# Fitting a nanobody to a helix of Cas2

A tyrosine, one of an adjacent pair, projects from a helix of the CRISPR-associated endoribonuclease Cas2 from Nanoarchaeota. This protein is the target, and the binder is a 117-residue nanobody.

Target sequence, possibly a single domain: MQYKINMYAIVVYDVNVSRQNQIREFLRKYLYHVQRSVFEGEISPSSLYYMKKILQSYIGETDSLIIYVLRDKSCLMDKIVLGEDKDLQIY

Starting nanobody: QVQLQESGGGLVQAGGSLRLSCKASGIIFSIAIMTWYRQAPGKERELVALINPRGDPHTVDSVKGRFTISRDNVQNTVYLEMNNLKPEDTAVYYCNAYDGDYLVEYWGQGTQVTVSS

Backbone model:
């Protein structure tokens, strides 16, 4: 039996406007939308694998998408938010 | 020993249909992520469709609306239903399993699909 814990992922992307809505709607199934092009949250290894494969199928030649993977949520010592919380205004 | 056996390939005229099957053994199929890839001559292998253990499918844009992936966890089999086939769909189609327990991938030997114009 293999002991598994959720990892913590942060996704940051800069993609063609034609693909932004598709990527945004997909990521909302797995992660929390925290900035216009930033998502984060806990995710299992299998869900991360699945999410990565689908994101890879969306990415075009000029797109950039980065996934930072932390061993678990506790590796995120602090999240410092300055200014207005704009995630509620992004669709 | 892990085995993935593809079947259902062949020669079909443009506009036709084929249903590919991949029977898996030696893995816990119910927790595996199953994927179909294809590789045309002289091209890189590309993802076509995948389906997670819960049965949530995803197909790439180039085949969306024409190809459907599904799974049968009782028969340990993943399917790719291909409709309205085009010559550009000609390729070797590979079954892939991502083992959710050991977190490793396994590959089938492939099945040839040829679409004539």
């Amino acid at each position: 039996m293999q002991y598994k814990i959720n990892m913590y992922a942060i996704v940051v992307y800069d993609v063609n406007v034609s693909r932004q809505n598709q990527i945004r709607e997909f990521l909302r199934k797995y992660l929390y939308h925290v900035q216009r092009s930033v998502f984060e949250g806990e995710i299992s290894p299998s869900s991360l694998y699945y999410m990565k494969k689908i994101l890879q199928s969306y990415i075009g030649e000029t797109d950039s998408l980065i996934i930072y993977v932390l061993r678990d949520k506790s590796c995120l010592m602090d999240k410092i938010v300055l200014g207005e919380d704009k995630d509620l205004q992004i669709y | 020993q892990v085995q993935l056996q593809e079947s259902g390939g062949g020669l079909v005229q443009a506009g036709g249909s084929l249903r590919l099957s991949c029977k898996a053994s030696g893995i816990i199929f119910s927790i595996a992520i199953m994927t179909w890839y294809r590789q045309a001559p002289g091209k890189e292998r590309e993802l076509v469709a995948l389906i997670n253990p819960r049965g949530d499918p995803h197909t790439v844009d180039s085949v969306k609306g024409r190809f459907t992936i599904s799974r049968d966890n009782v028969q340990n089999t993943v399917y790719l239903e291909m409709n309205n086939l085009k010559p550009e769909d000609t390729a070797v189609y590979y079954c892939n399993a991502y083992d959710g327990d050991y977190l490793v991938e396994y590959w089938g030997q492939g099945t040839q699909v040829t679409v004539s114009s």

All structures and effects here are computed predictions rather than measurements. Numbering runs sequentially along each chain, not by an antibody scheme, and residues belong to the binder unless marked as the target's. Each step modifies the reference, the best design so far, and its substitutions are kept only if they improve on it.

## Step 1

Problem: Say whether H58D with E105Y raises predicted binding.

Solution: It doesn't; it lowers it sharply. In the reference, H58 in CDR2 rests against target I54 and Y58 and hydrogen-bonds to target S57. E105 in CDR3 lies against target Y49 and hydrogen-bonds to it. The variant cannot be placed reliably, and disruption at either site could be responsible.

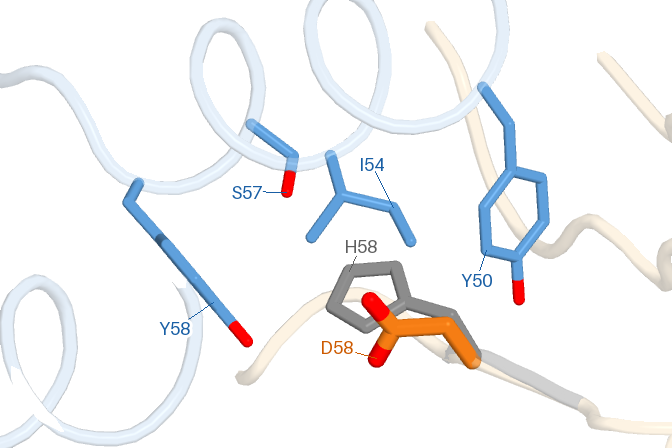
H58D is overlaid on the earlier pose near target Y50, I54, S57 and Y58, with the old side chain gray, the new one orange and target residues blue. Dashes in these pictures mark polar contacts in a single prediction; the text follows the consensus of the predictions, so the two can differ.

## Step 2

Problem: Would P57I with E105T hurt the binder's modelled grip?

Solution: Yes, it would greatly weaken predicted binding. P57 in CDR2 only grazes target Y50, while E105 bonds to target Y49. No dependable pose emerges. Threonine may be too short to replace glutamate, or removing proline may loosen CDR2.

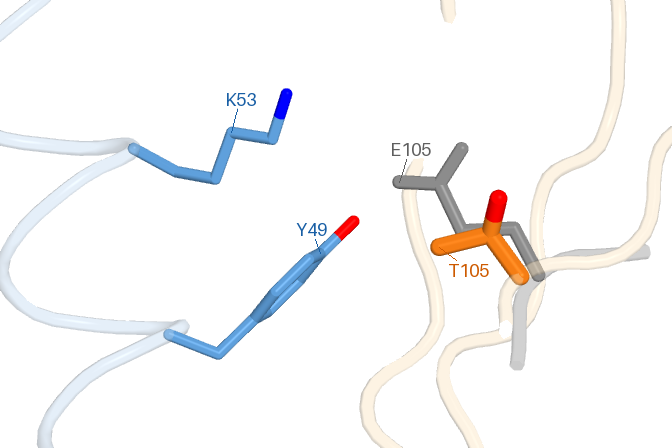
E105T is shown with target Y49 and K53.

## Step 3

Problem: Should I33V with R54E be avoided?

Solution: No, it boosts predicted binding, and this variant becomes the reference. V33 in CDR1 keeps isoleucine's contacts with target S46, Y49 and Y50, while position 54 in CDR2 has no lasting contact in either form. Target S46 gains a backbone hydrogen bond from I31 and packing from P53, although L47 leaves target K53 and H58 leaves target Y58. The smaller valine may let the loops settle closer, but neither substitution is tested alone.

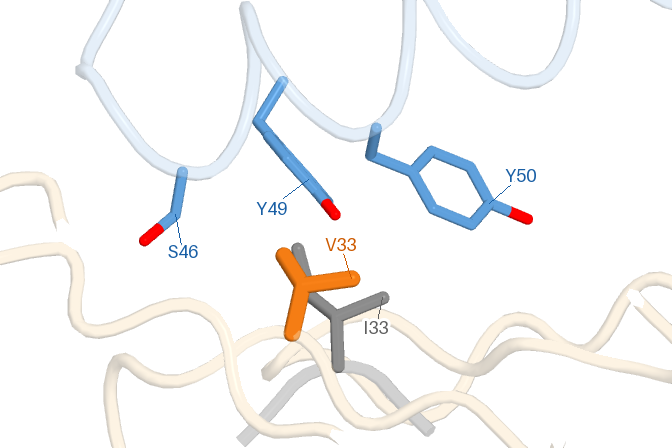
I33V is shown with target S46, Y49 and Y50.

## Step 4

Problem: Does V33E with G100R reduce predicted binding?

Solution: Yes, it reduces it severely. V33 sits against target S46 and the tyrosine pair, and G100 in CDR3 skims target Y3, P45 and S46. The variant has no trustworthy pose. Burying a charge at 33 is plausibly costly, and arginine may not fit where glycine does.

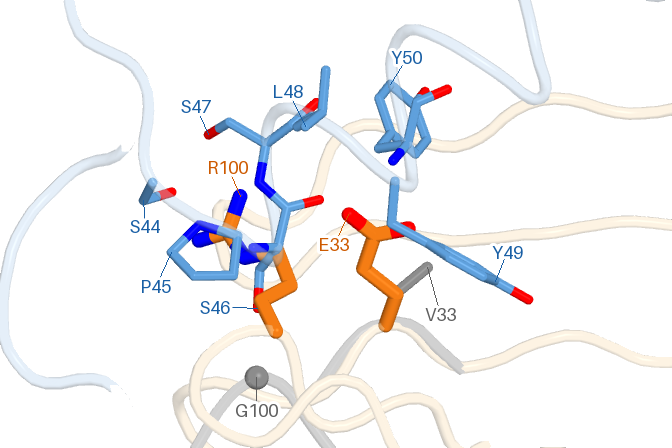
V33E and G100R are overlaid on the earlier pose beside target S44 through Y50.

## Step 5

Problem: The claim is that the variant with L50F and Y98Q is predicted to bind about as well as the reference. True or false?

Solution: False; it is predicted to bind worse. F50 in CDR2 keeps leucine's contacts with target Y50 and K53 and adds target I54. In CDR3, Q98 still meets target Y49 but, unlike tyrosine, misses target S46. T35 and Y102 gain contacts, while I31 loses its bond and L103 leaves target P45. The added packing may not make up for losing the ring at 98.

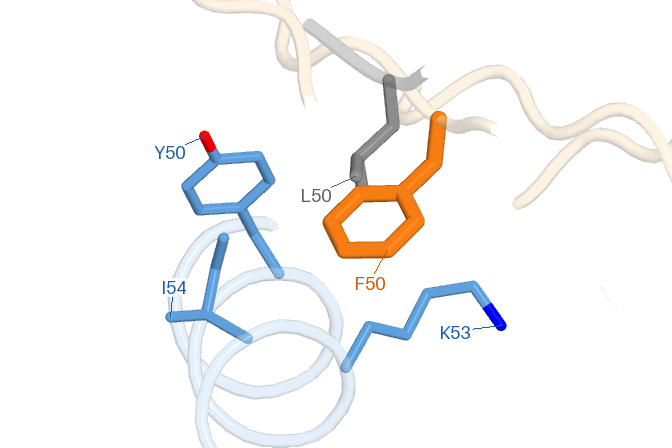
L50F is shown with target Y50, K53 and I54.

## Step 6

Problem: Say whether H58V with E105M raises computed binding.

Solution: It doesn't; it lowers it steeply. The reference uses H58 against target I54 and E105 against target Y49, whereas the variant's placement is uncertain. Methionine cannot reproduce glutamate's hydrogen bond, and valine has less reach than histidine, so both may contribute.

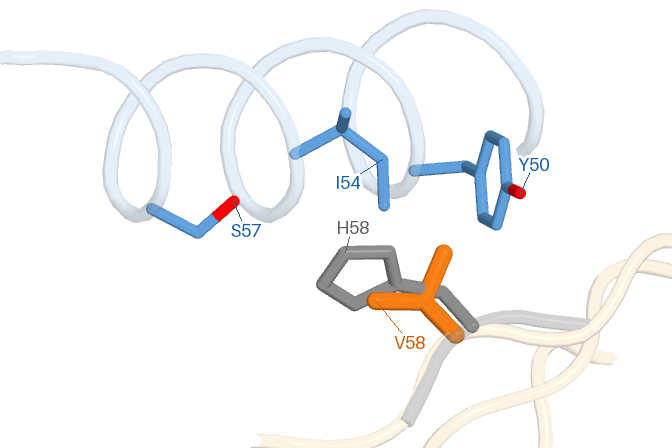
H58V is shown with target Y50, I54 and S57.

## Step 7

Problem: Would I31L with L103E hurt the modelled grip?

Solution: No, binding is expected to hold steady. L31 in CDR1 retains the backbone bond to target S46, which needs no particular side chain. In CDR3, E103 trades leucine's packing against target Y3 and P45 for salt bridges with target K4 and R71. Such charge pairs may only repay the cost of shedding water and losing that packing.

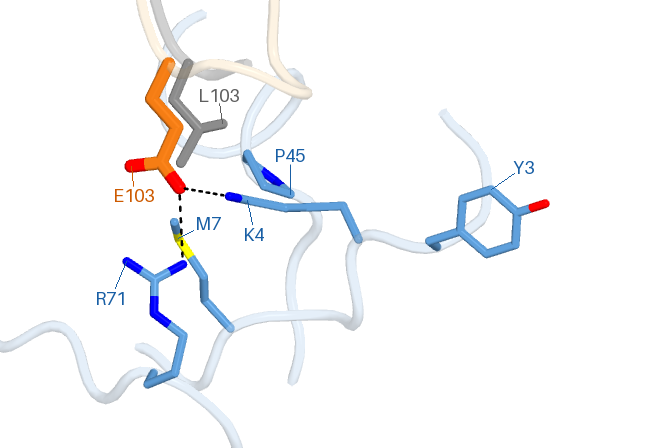
L103E is shown with target Y3, K4, M7, P45 and R71.

## Step 8

Problem: Should N52D with Y98V be avoided?

Solution: Yes, predicted binding drops a long way. N52 in CDR2 lies against target Y50, and Y98 spans target S46 and Y49. The variant finds no convincing pose. A charge beside an aromatic ring and a much smaller side chain at 98 are both possible causes.

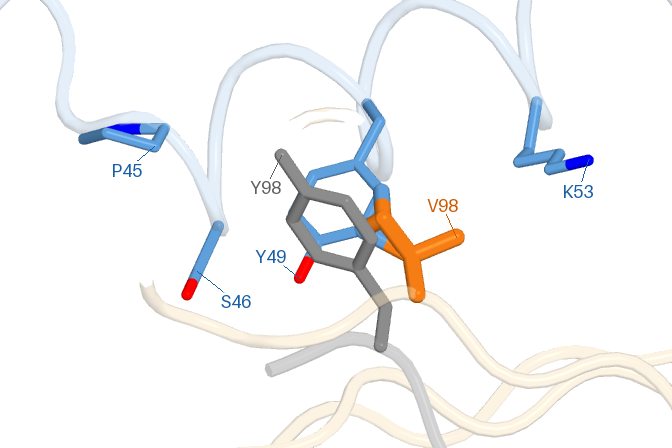
Y98V is shown with target P45, S46, Y49 and K53.

## Step 9

Problem: Does P53L with D101S reduce predicted binding?

Solution: No, it holds. In CDR2, L53 only brushes target S46, where proline packs, and I31 loses its bond there. In CDR3, position 101 goes from a glancing contact to a hydrogen bond between its backbone and that of target Y3, while H58 regains target Y58. Gains and losses appear to cancel.

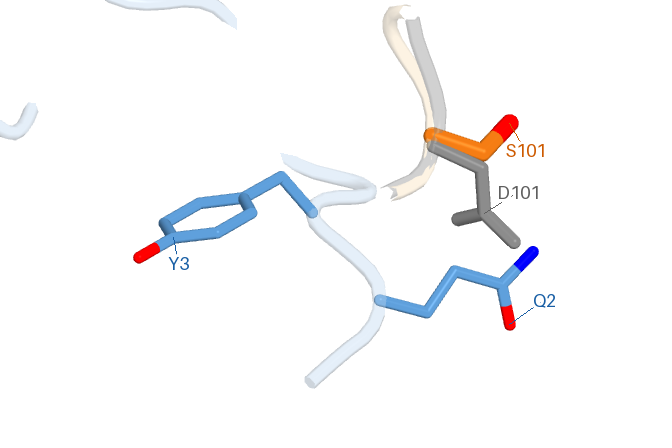
D101S is shown with target Q2 and Y3.

## Step 10

Problem: The claim is that N52M with E105V leaves predicted binding about equal to the reference's. True or false?

Solution: False; the variant is predicted to bind far worse. M52 keeps target Y50 and also reaches target S46 and S47, though V33 loses target Y50. V105 still touches target Y49 but cannot hydrogen-bond to it. Mere contact may be a poor replacement for that bond, although methionine could also be at fault.

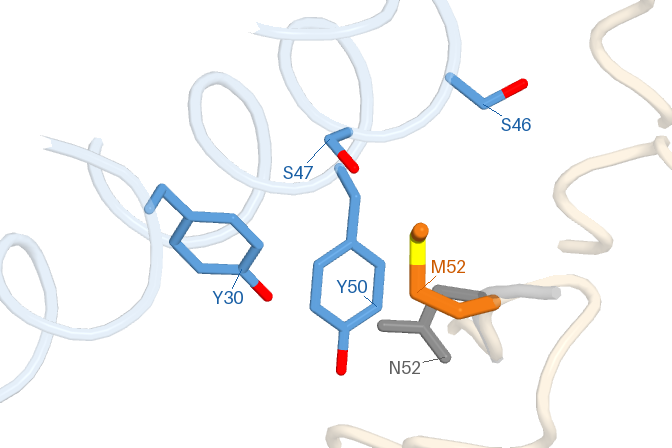
N52M is shown with target Y30, S46, S47 and Y50.

## Step 11

Problem: Say whether Y98R with Y102I raises predicted binding.

Solution: It doesn't; it lowers it drastically. Two CDR3 rings disappear: Y98, which covers target S46 and Y49, and Y102, which touches and hydrogen-bonds to target Q2. No reliable pose remains. Flexible, charged arginine may be a poor stand-in for a flat ring.

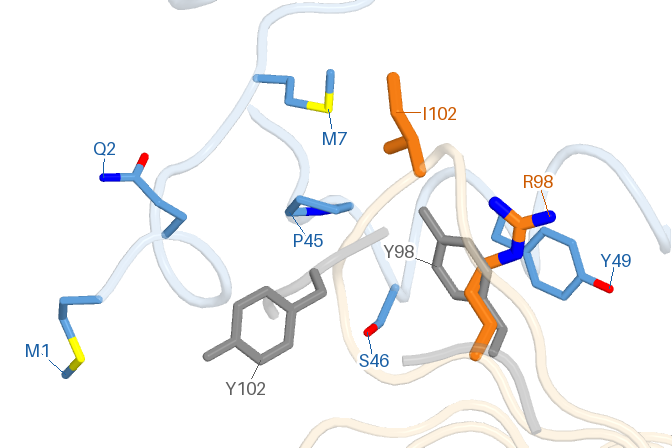
Y98R and Y102I are shown with target Q2, M7, P45, S46 and Y49.

## Step 12

Problem: Would P57S with Y98V hurt the modelled grip?

Solution: Yes, it would weaken predicted binding. The new serine makes a backbone hydrogen bond to target Y50, which proline hardly reaches. V98 keeps target Y49 but loses target S46, I31 loses its bond, and E105 no longer packs against target Y49. The decline is milder than in step 8, which shares Y98V, so the accompanying substitution matters too.

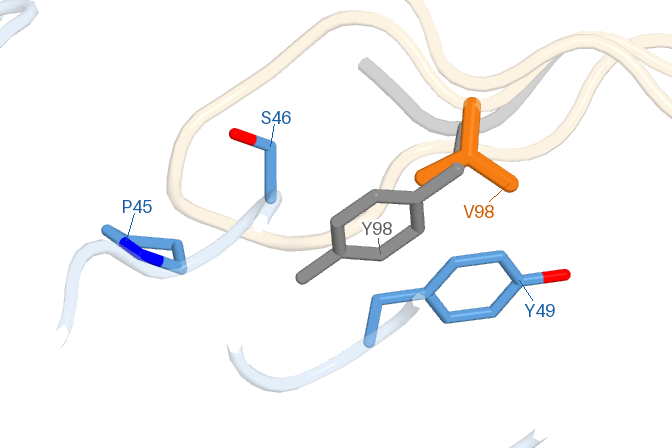
Y98V is shown with target P45, S46 and Y49.

## Step 13

Problem: Should H58Y with Y98F be avoided?

Solution: Not necessarily; the pair is predicted to be neutral. F98 preserves contact with both target S46 and Y49, suggesting that the ring matters more than the hydroxyl. The binder's new Y58 keeps target I54 and adds packing and a hydrogen bond with target S57, with no net gain for the pair.

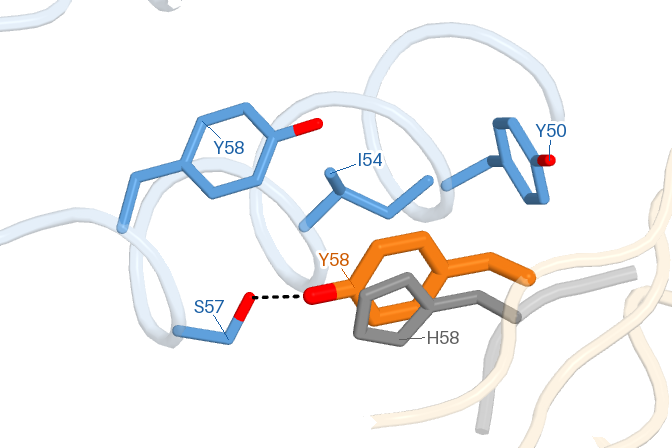
H58Y is shown with target Y50, I54, S57 and Y58.

## Step 14

Problem: Does L50R with H58A reduce computed binding?

Solution: Yes, it reduces it heavily. L50 lies against target Y50 and K53, and H58 against target I54. The variant cannot be positioned with confidence. Arginine may be repelled by the target lysine, and alanine is probably too small to replace histidine.

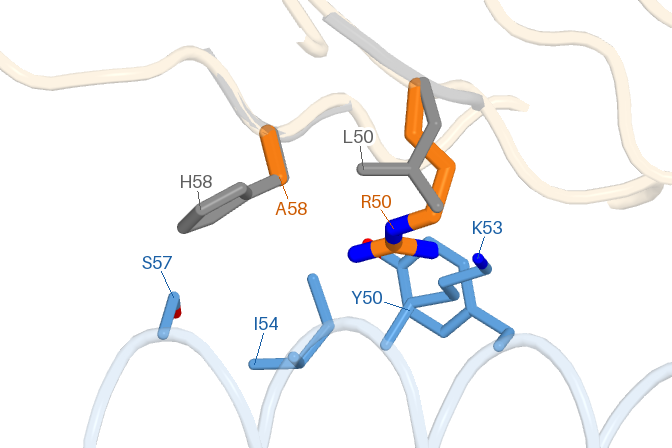
L50R and H58A are overlaid on the earlier pose near target Y50, K53, I54 and S57.

## Step 15

Problem: The claim is that the variant with Y102I and L103R roughly matches the reference in predicted binding. True or false?

Solution: True, they come out about equal. I102 gives up target Q2, and R103 meets target M7 instead of target Y3 and P45. L47 and H58 recover contacts on the helix. This stretch of CDR3 seems tolerant, which points to Y98R as the likelier cause in step 11.

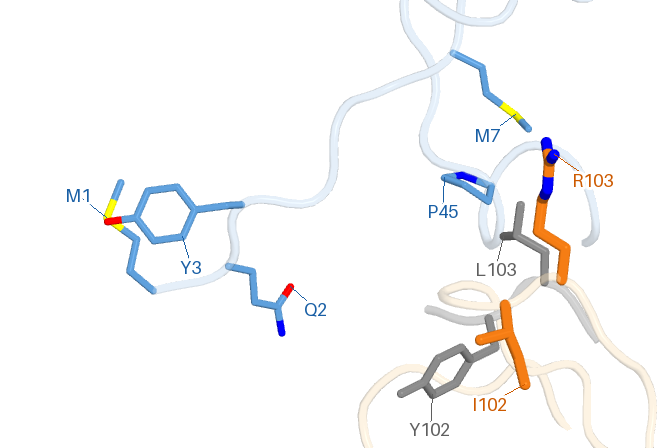
L103R and Y102I are shown with target Q2, Y3, M7 and P45.

## Step 16

Problem: Say whether N52L with Y102M raises predicted binding.

Solution: It doesn't; it lowers it. L52 still meets target Y50, M102 loses target Q2, and the pose shifts. E105 gains a salt bridge to target K53, but L50 leaves that lysine. Target Y50 gains H58 while losing V33 and its backbone bond with D56. Since step 15 tolerates losing Y102, replacing the small, polar N52 is the more probable cause.

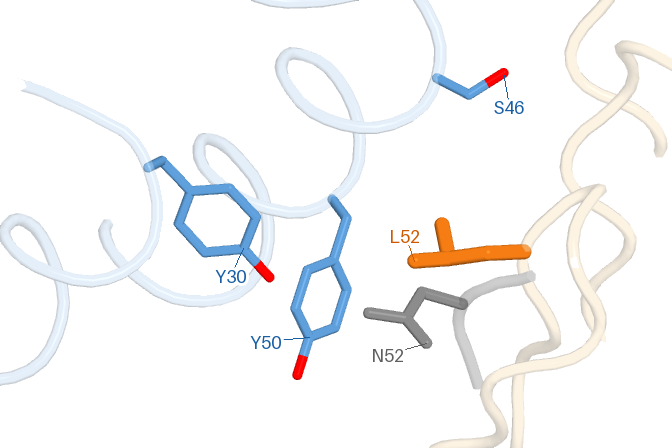
N52L is shown with target Y30, S46 and Y50.

## Step 17

Problem: Would I51L with Y98N hurt the modelled grip?

Solution: Yes, it would greatly weaken predicted binding. Position 51 in CDR2 scarcely reaches target Y50 either way. N98 keeps target Y49 but loses target S46, and, as in step 5, I31 loses its bond and L103 leaves target P45. New contacts from Y102 and E105 do not compensate, again suggesting a role for the ring at 98.

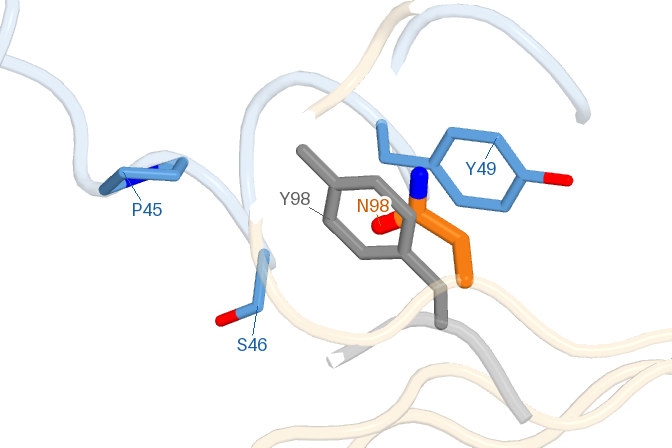
Y98N is shown with target P45, S46 and Y49.

## Step 18

Problem: Should A32L with H58F be avoided?

Solution: No, it boosts predicted binding, and this variant becomes the reference. Where histidine meets only target I54, F58 covers target I54, S57 and Y58. Position 32 in CDR1 has no stable contact before or after. N96 gains a hydrogen bond to target Y49, while I31 and P53 lose their hold on target S46 and V33 leaves target Y50. A nonpolar ring plausibly suits the largely hydrophobic patch, though A32L may help indirectly.

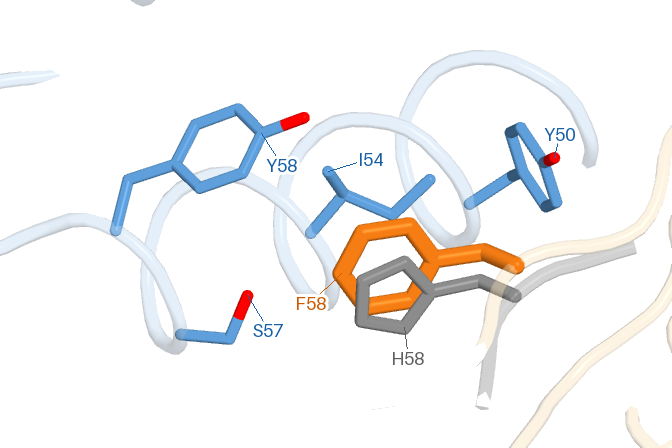
H58F is shown with target Y50, I54, S57 and Y58.

## What this target wants

The best design carries I33V and R54E from step 3, with A32L and H58F from step 18. It is predicted to bind far better than the start, with moderate confidence in the modelled interface.

Final nanobody: QVQLQESGGGLVQAGGSLRLSCKASGIIFSILVMTWYRQAPGKERELVALINPEGDPFTVDSVKGRFTISRDNVQNTVYLEMNNLKPEDTAVYYCNAYDGDYLVEYWGQGTQVTVSS

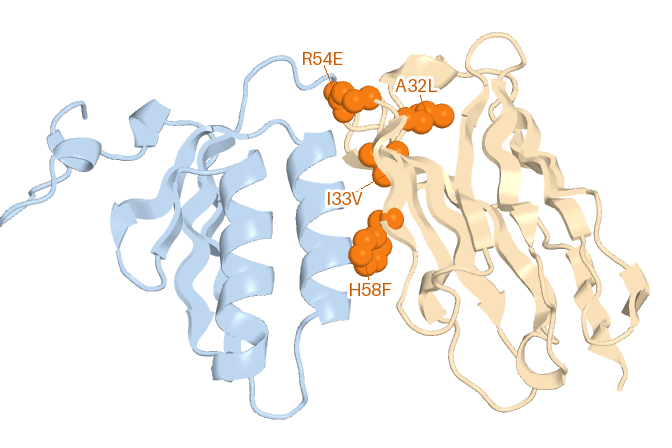
The final complex shows the target in pale blue and the binder in pale orange, with side chains that differ from the start as orange spheres.

The predictions favor a binder that covers the helix around target Y49 and Y50. Because substitutions come in pairs, each positional preference is an inference. At target Y49, the favored partners are an aromatic ring at 98, which also reaches target S46, and a hydrogen-bonding glutamate at 105, with a compact hydrophobic residue at 33. Target Y50 is held by L50, N52 and a backbone bond from D56, while framework Y37 bonds to target K53. Farther along the helix, position 58 does best with a ring, phenylalanine in the best design.

The predictions disfavor replacing E105 or N52, removing the ring at 58 or 98, and placing glutamate at 33 or arginine at 50. Positions 101 to 103 allow more variety, including either charge at 103, but new contacts there bring no clear predicted gain.